A tyrosine in a surface loop, right next to an aspartate, is the landmark of this site on the bacterial anaerobic ribonucleoside-triphosphate reductase-activating protein. A script mutated a nanobody aimed at that site, building each new design on the running best. All the structures and binding outcomes here came from computation, and none was measured.

Target sequence: MNYHDIKHDDMNNGPGLRVTLFVSGCDHYCNGCQNPETWDTKSGIPFDDTAIEEIFEQLNNDYISGITFSGGDPLNANNRVEVCSLIHQIRLKYGKSKSIWIYTGYTWEEIVNTLTPVLLGVDVLIDGMFDKDLADVNYHWAGSTNQRVIDVQRSLEEKKVILYKDNIGND

Starting nanobody: EVQLVESGGGQVETGGSLRLSCQASGSVSIINAMAWFRQRPGKEREFVATIRLSDDATTYGSSVKGRFTISRDNAKSTVYLQMNSLKPEDTAVYYCYANNPFFESWGQGTQVTVSS

The predicted pose of the binder on its target:
């Protein structure tokens, strides 16, 4: 897969200071998309061992709470295998001491049965396509109110969508 | 819910020393790491030092390594920053920080001013 950026000390894409990986490739073509430059799977640069070393160097900082996958769509068919492999490597090294967040244009219902191997390593999924007609700058973590902020591990356990609650809260 | 209160800031001459303190209160058992960040005038907030609470492992920013020491008092949930050989470039608001995988907390900051 390709990626556009590895953002360090990111405060905007999940709780705490995070590493955020902006992957290339998206088939959703959302109206009002904030990252249209990421739609092409061949945009950006190749995701290689240098990129992986940069991510782990940042995750080794104890003040980093975790990693967020964003950009195009991390669960695009072109990205799934490498994203799953990276999640597995992070879980091997850090266990639960780092949280893993994913933004996707797919819905939970579209992916839960086919992408369970990916979801087993994930703490929070922001699902659904961005919709500018439902945009809400006050909606925490998600760009539009049709999107959900999902507690993945509880949702897998209970076999239904359980929404995530953080310290700031989408009360 | 973790609250952080910094103290020990002030004015000091170049080459001097200061010791900052940060006391954590509330749900302190959920904290994985504590850290110091600083914001210099006209700059973005930058990392200074961190300590992992499970084993007291420490890491430092390159601009302060060898001059600053982070430590803690296990009995009081208090983290310290010993700042030695201070330079005018160290003038900043210093923020205490605490995290785990699912939260962060920041102190309100304490001013450190290093005069020429």
């Amino acid at each position: 897969m390709n990626y556009h950026d590895i953002k360090h000390d990111d405060m905007n894409n999940g709780p705490g200071l995070r590493v955020t990986l902006f992957v290339s490739g998206c088939d959703h073509y959302c109206n009002g998309c904030q990252n249209p430059e990421t739609w092409d799977t061949k945009s950006g640069i190749p995701f290689d061992d240098t990129a992986i070393e940069e991510i782990f160097e940042q995750l080794n900082n104890d003040y980093i709470s975790g990693i967020t996958f964003s950009g195009g769509d991390p669960l695009n068919a072109n990205n799934r295998v490498e994203v799953c492999s990276l999640i597995h490597q992070i879980r091997l090294k850090y266990g639960k001491s780092k949280s893993i967040w994913i933004y996707t244009g797919y819905t939970w219902e579209e992916i839960v049965n086919t992408l369970t191997p990916v979801l087993l390593g994930v703490d929070v999924l922001i699902d659904g396509m961005f919709d500018k007609d439902l945009a809400d700058v006050n909606y925490h973590w998600a760009g539009s109110t049709n999107q959900r902020v999902i507690d993945v591990q509880r949702s897998l356990e209970e076999k239904k969508v359980i929404l995530y609650k953080d310290n700031i809260g989408n009360d | 819910e973790v609250q952080l209160v910094e103290s020990g800031g002030g004015q000091v001459e170049t080459g001097g020393s200061l010791r900052l303190s940060c006391q954590a209160s509330g749900s302190v058992s959920i904290i994985n790491a504590m850290a110091w960040f600083r914001q210099r005038p006209g700059k973005e907030r930058e990392f200074v030092a961190t300590i992992r609470l499970s084993d007291d492992a420490t890491t430092y920013g390159s601009s302060v390594k060898g001059r600053f020491t982070i430590s803690r008092d296990n009995a009081k949930s208090t983290v310290y920053l010993q700042m030695n050989s201070l330079k005018p470039e160290d003038t900043a608001v210093y923020y205490c920080y605490a995290n785990n995988p699912f939260f962060e907390s920041w102190g309100q900051g304490t001013q450190v001013t290093v005069s020429s």

Residues are numbered sequentially along each chain, not by an antibody scheme. At the start, the binder's F37, F47, T50, Y97 and N99 surrounded that tyrosine, the target's Y63, while the binder's A33 and R52 met the neighboring D62. Further along CDR3, P101 and F102 lay against the target's strand residue S99. Every mutation below is in the binder.

## Design 1: T50V and R52H

The verdict on T50V with R52H was sharply reduced predicted binding. In CDR2, T50 had rested against the target's Y63, and R52 had formed a salt bridge with its D62. The variant could not be placed reliably on the target. Histidine is shorter than arginine and mostly neutral, so losing the salt bridge is a plausible cause, though valine also removed a hydroxyl at position 50.

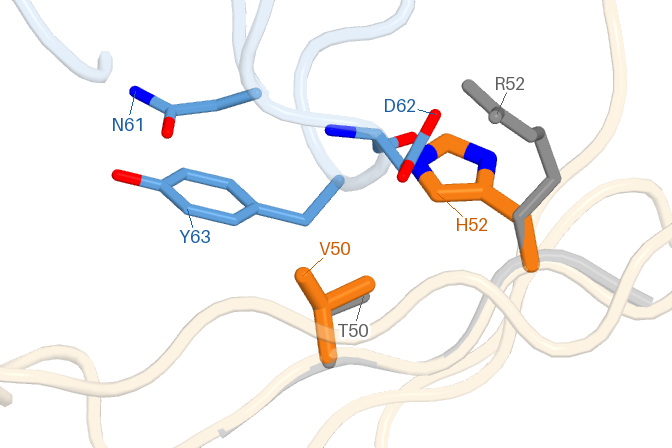
R52H and T50V overlaid on the earlier pose, with old side chains in gray, new ones in orange and the target's N61, D62 and Y63 in blue. Dashes in these pictures mark polar contacts in a single prediction; the text goes by what most predictions agree on, which may be fewer bonds.

## Design 2: R52W and T59L

Let's talk about R52W and T59L. Together they badly hurt predicted binding, leaving no trustworthy pose. T59, also in CDR2, had only grazed the target's N61, so suspicion fell on position 52. Like histidine, tryptophan offers a ring in place of the long, positively charged side chain that complemented the target's D62.

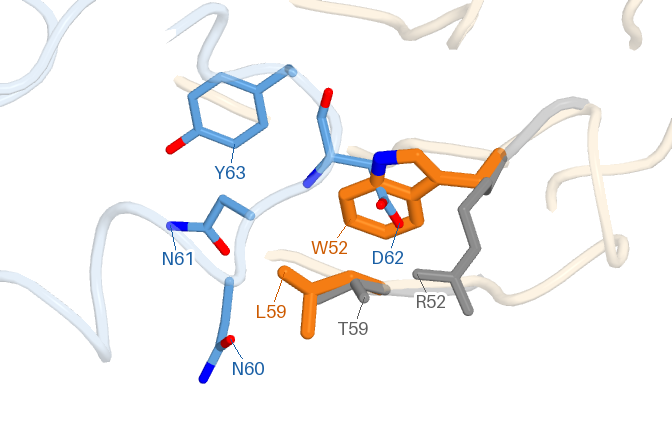
R52W and T59L overlaid on the earlier pose, near the target's N60, N61, D62 and Y63.

## Design 3: T59I and Y97D

Predicted affinity following T59I and Y97D fell far below that of the running best. T59 was peripheral, but Y97 in CDR3 had nestled against the target's L17 and Y63 and hydrogen-bonded to the backbone of Y63. No dependable complex emerged. A short, charged aspartate is probably a poor substitute for a ring between those largely nonpolar side chains.

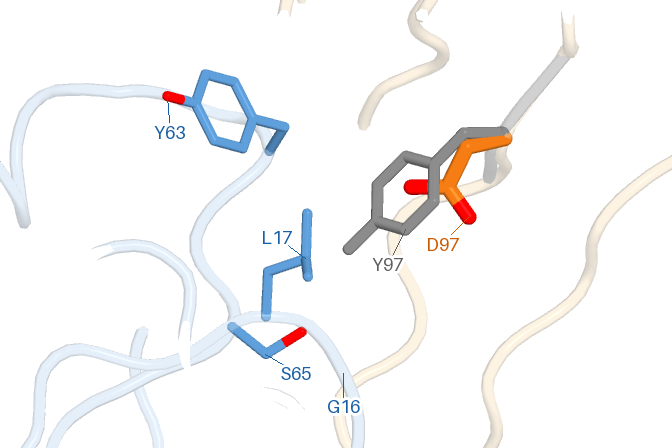
Y97D overlaid on the earlier pose, with the target's G16, L17, Y63 and S65.

## Design 4: A57L and F102S

I'd call A57L with F102S a heavy loser for predicted binding. A57 in CDR2 had only brushed the target's D62, whereas F102 in CDR3 had leaned on the target's S99 and D123. The variant's position was too uncertain to read new contacts. Serine likely left the ring's space empty, although the bulkier leucine could also have interfered.

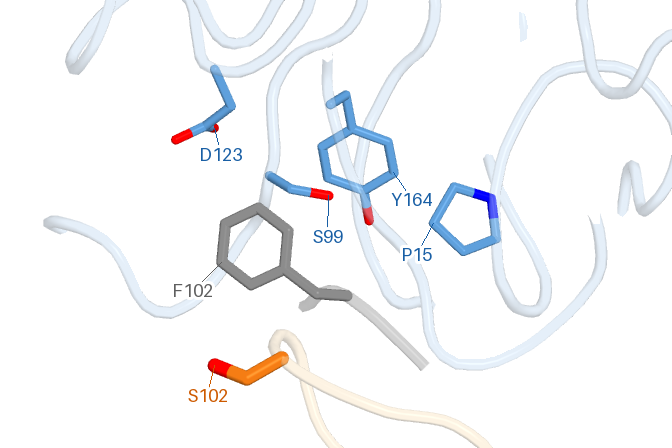
F102S beside the target's P15, S99, D123 and Y164.

## Design 5: F103Y and E104G

With F103Y and E104G, predicted binding went up, and this design became the running best. Both residues are in CDR3. Y103 kept the phenylalanine's light contact with the target's P15, G16 and S65 and just reached N167. G104 barely met the target's G16, where the glutamate had sat firmly.

Nearby, the binder's N99 gained a hydrogen bond to the target's S65 backbone. However, the binder's Y97 and N99 lost theirs to the Y63 backbone, and F102 eased off the target's S99. This mixed exchange does not explain the gain, though glycine may have let the loop settle differently.

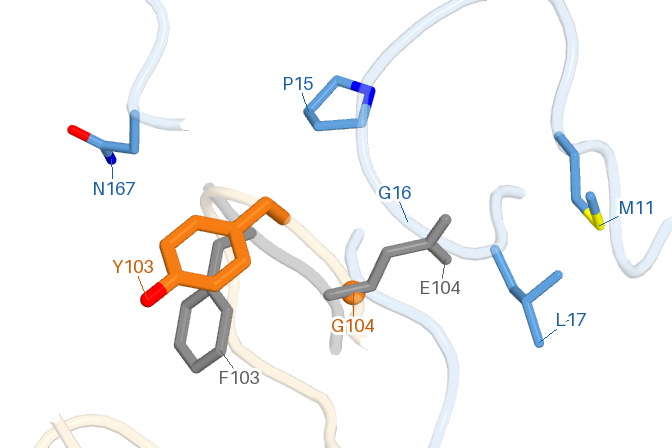
F103Y and E104G with the target's M11, P15, G16, L17 and N167.

## Design 6: V28T and A33S

According to the prediction, the V28T and A33S variant bound much better than the running best, and it took over that role. In CDR1, position 28 had no lasting target contact before or after. S33 kept alanine's contact with the target's D62 and added a hydrogen bond to its backbone, something a small hydroxyl can do with little extra bulk.

The binder's P101 and F102 also settled against the target's S99, and F102 against D123, while the binder's N99 lost its hydrogen bonds to the target's S65. With both mutations arriving together, neither could claim the improvement.

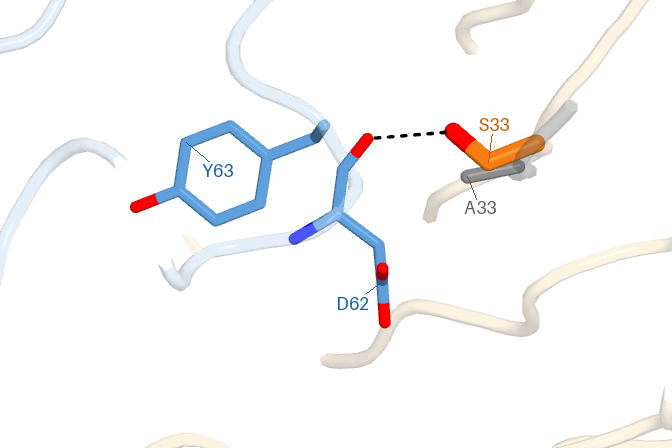
A33S next to the target's D62 and Y63.

## Design 7: T50W and Y97W

The verdict on T50W with Y97W was a steep drop in predicted binding. T50 and Y97 had both touched the target's Y63, and Y97 by now also hydrogen-bonded to the backbone of the target's L17. No credible pose was found. The tryptophans may have overfilled the space around Y63, and the tyrosine hydroxyl was gone as well.

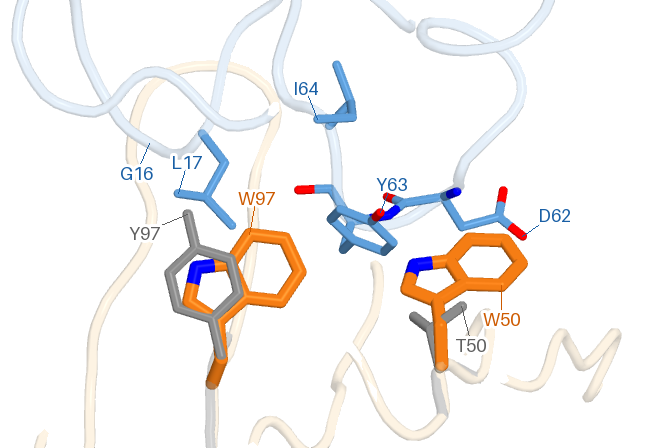
Y97W and T50W overlaid on the earlier pose, with the target's G16, L17, D62, Y63 and I64.

## Design 8: S33A and Y103F

Consider S33A and Y103F, which restored starting residues. They left predicted binding about the same, and the running best stood. A33 still touched the target's D62 but lost the backbone hydrogen bond, and F103 only skimmed the target's N167, where tyrosine had rested. Meanwhile, the binder's N99 regained its hydrogen bonds to the target's S65. Either those compensated, or neither hydroxyl mattered much.

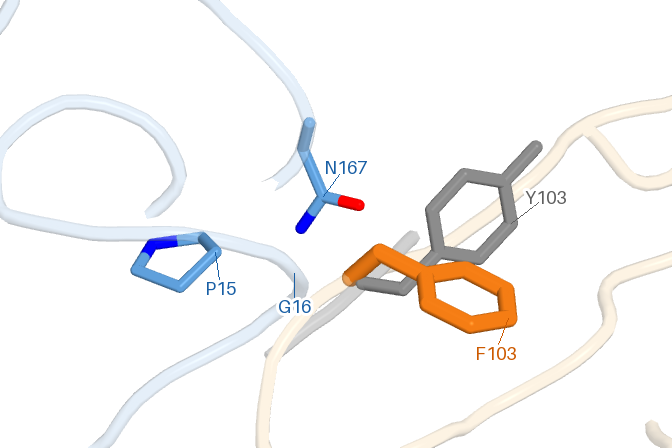
Y103F near the target's P15, G16 and N167.

## Design 9: S27K and I31L

Predicted affinity following S27K and I31L increased, making this the new running best. Neither CDR1 position held a persistent contact with the target before or after, so the contacts do not explain the result. A change in loop shape is possible, as is a long-range attraction between lysine and acidic target residues.

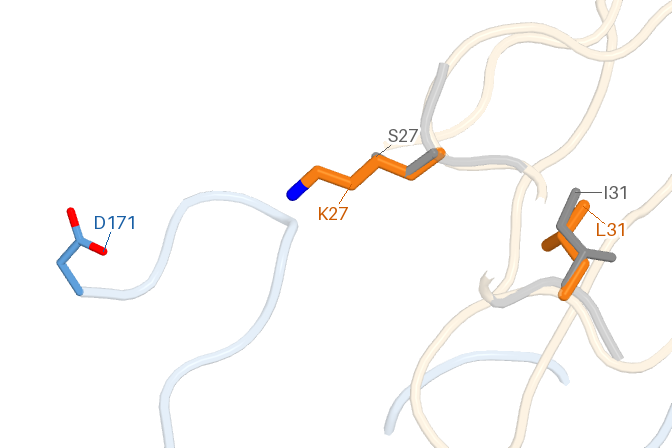
S27K and I31L, shown with the target's D171.

## Design 10: S33F and P101T

I'd call S33F with P101T a big loser for predicted binding. F33 touched the target's D62 but gave up serine's hydrogen bond. In CDR3, T101 kept proline's contacts with the target's S97 and S99, reached K98 and added a hydrogen bond to the S97 backbone.

Elsewhere, the binder's T50 and Y97 came away from the target's Y63, and R52 no longer rested against D62. The large ring at position 33 may have pried this region open, or losing proline may have loosened CDR3.

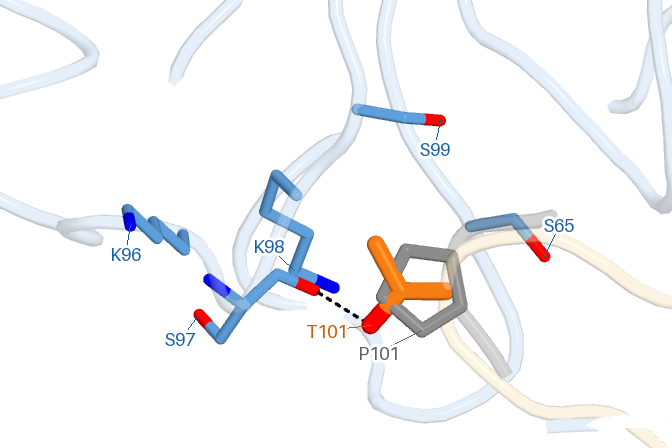
P101T along the target's S65, K96, S97, K98 and S99.

## Design 11: N99F and Y103F

With N99F and Y103F, predicted binding went down a long way. The binder's N99 had touched the target's Y63 and hydrogen-bonded to the D62 backbone. Phenylalanine touched both residues but could not make that bond. F103 and the binder's E1 picked up the target's I168, while S33 lost D62 and T50 lost Y63, suggesting that the binder had shifted. Since Y103F was tolerated in design 8, N99F was the likelier cause.

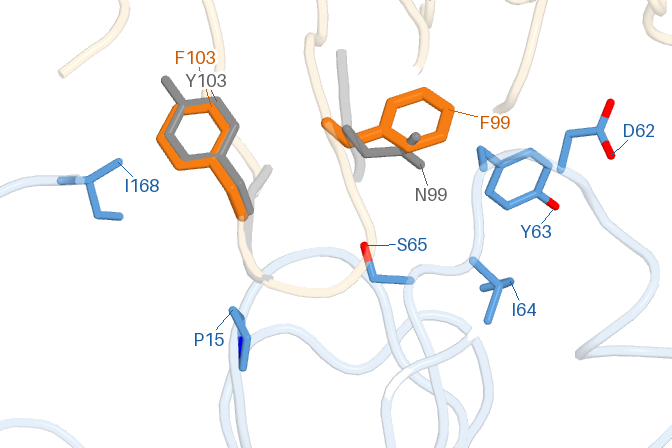
N99F and Y103F with the target's P15, D62, Y63, I64, S65 and I168.

## Design 12: Y97M and F102N

According to the prediction, the Y97M and F102N variant bound far worse than the running best. M97 still lay against the target's L17 and Y63 but lost the hydrogen bond to the L17 backbone. F102 had covered the target's S99, D123 and Y164, whereas asparagine made only glancing contacts in that area.

The binder's N99 gained a hydrogen bond to the target's S65, and P101 reached K98. These apparently could not make up for the missing aromatic rings.

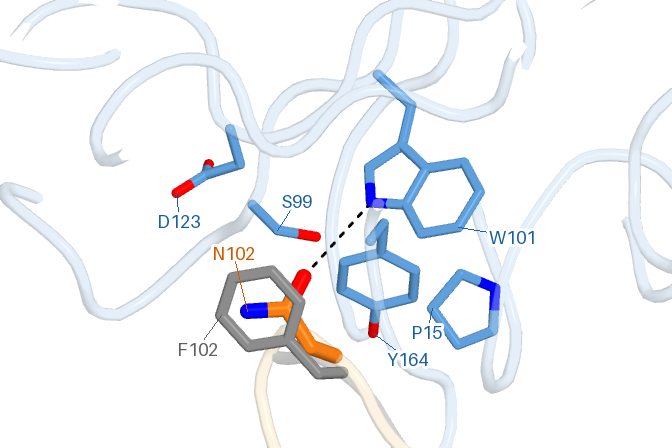
F102N among the target's P15, S99, W101, D123 and Y164.

## Design 13: N32H and F102I

The verdict on N32H with F102I was reduced predicted binding. In CDR1, histidine lost N32's faint contact with the target's S97. I102 merely grazed the target's P15 and Y164, giving up phenylalanine's hold on S99 and D123. Alongside the serine and asparagine variants, this suggested that position 102 needs the reach and flat face of a ring, beyond simply being hydrophobic.

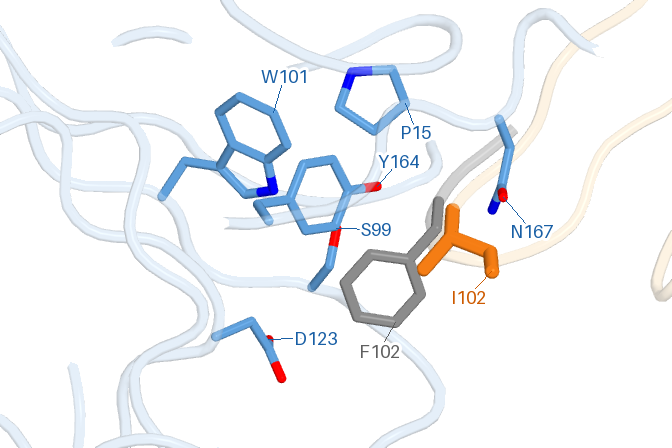
F102I with the target's P15, S99, W101, D123, Y164 and N167.

## Design 14: Y97E and N99F

Let's talk about Y97E and N99F. They severely hurt predicted binding, and the complex could not be modelled with confidence. The binder's Y97 and N99 had both flanked the target's Y63, hydrogen-bonding to the backbones of L17 and D62 respectively. Glutamate would put a charge by a nonpolar patch, and phenylalanine lacks asparagine's polar group, so either could have been responsible.

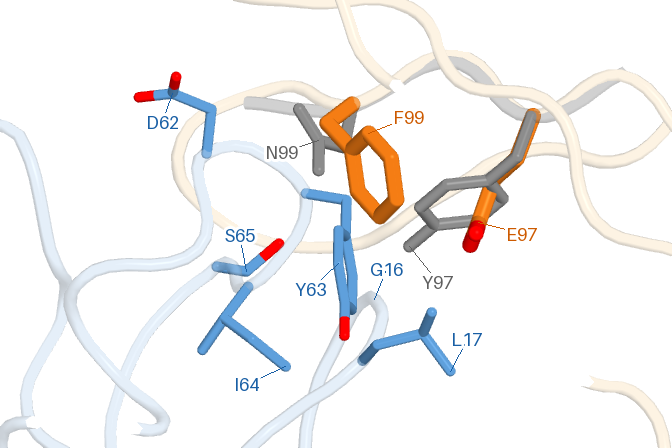
N99F and Y97E overlaid on the earlier pose, with the target's G16, L17, D62, Y63, I64 and S65.

## Design 15: Y97L and P101E

Predicted affinity following Y97L and P101E decreased steeply from the running best. L97 kept contact with the target's L17 but lost both Y63 and the backbone hydrogen bond. E101 exchanged contact with the target's S97 for K98, and its backbone still hydrogen-bonded to the target's S99. Leucine seems too short to bridge L17 and Y63, and losing proline's rigidity may have added to the cost.

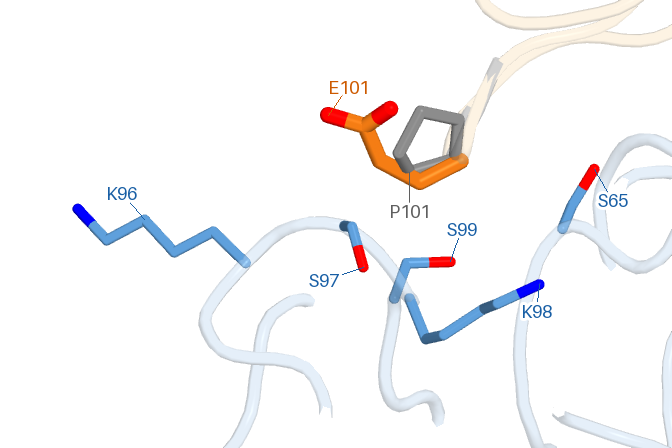
P101E beside the target's S65, K96, S97, K98 and S99.

## Design 16: Y97R and Y103P

I'd call Y97R with Y103P a major loser for predicted binding. The variant had no reliable placement. Y103 had only lightly touched the target's P15, G16 and S65, but proline could have distorted the CDR3 backbone. Arginine has the length to replace Y97, yet it would bring a charge and no aromatic ring to the target's L17 and Y63.

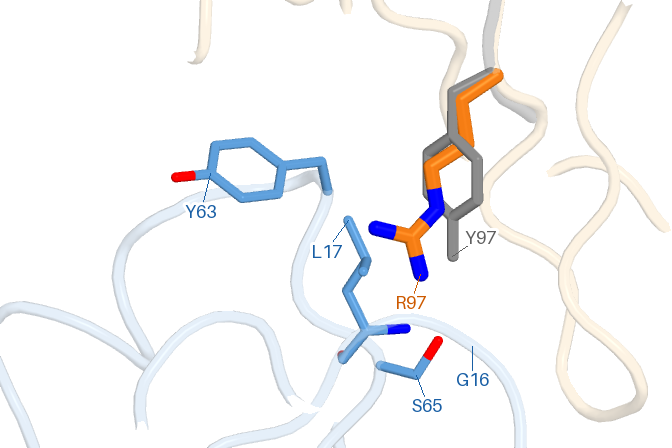
Y97R overlaid on the earlier pose, with the target's G16, L17, Y63 and S65.

## Design 17: K27S and S33A

With K27S and S33A, predicted binding stayed about where it was, and the running best was retained. Position 27 remained out of steady contact, while A33 touched the target's D62 without serine's hydrogen bond. As in design 8, that bond looked dispensable. The result hinted that T28 and L31 contributed to the earlier gains, but neither was tested alone.

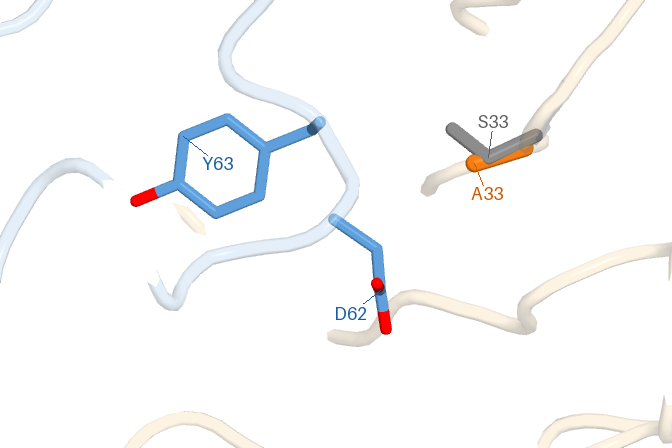
S33A by the target's D62 and Y63.

## What the target wants

The overall best was design 9, carrying S27K, V28T, I31L, A33S, F103Y and E104G. It had a confidently modelled interface and was predicted to bind far better than the starting nanobody.

Final sequence: EVQLVESGGGQVETGGSLRLSCQASGKTSILNSMAWFRQRPGKEREFVATIRLSDDATTYGSSVKGRFTISRDNAKSTVYLQMNSLKPEDTAVYYCYANNPFYGSWGQGTQVTVSS

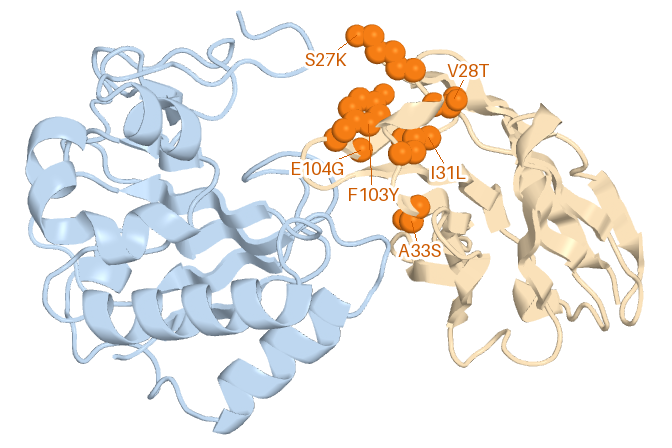
The final complex, with the target in pale blue, the binder in pale orange and side chains that differ from the start as orange spheres.

Because mutations came in pairs, the lessons for individual positions are inferences. The predictions favor a snug, aromatic-rich cradle for the target's Y63 and L17. The binder's F37 met both, F47 and T50 met Y63, and W106 met L17 and M11. The framework residues F37, F47 and W106 were never varied. Tyrosine at binder position 97 combined a ring with a hydrogen bond to the L17 backbone, and every design that replaced it fared far worse.

Around the target's D62, the predictions favor arginine at binder position 52 for the salt bridge, asparagine at 99 for a backbone hydrogen bond, and a small serine or alanine at 33. Further along the site, they favor the binder's P101 against the target's S97 and S99, and the ring of F102 across S99, D123 and Y164, with the binder's N100 backbone bonded to the target's S65.

The changes to avoid were extra bulk at binder positions 33, 50 and 99, charged or aliphatic replacements at 97, and loss of R52, P101 or F102. The predicted gains came with that core intact, through modest changes in CDR1 and at the edge of CDR3.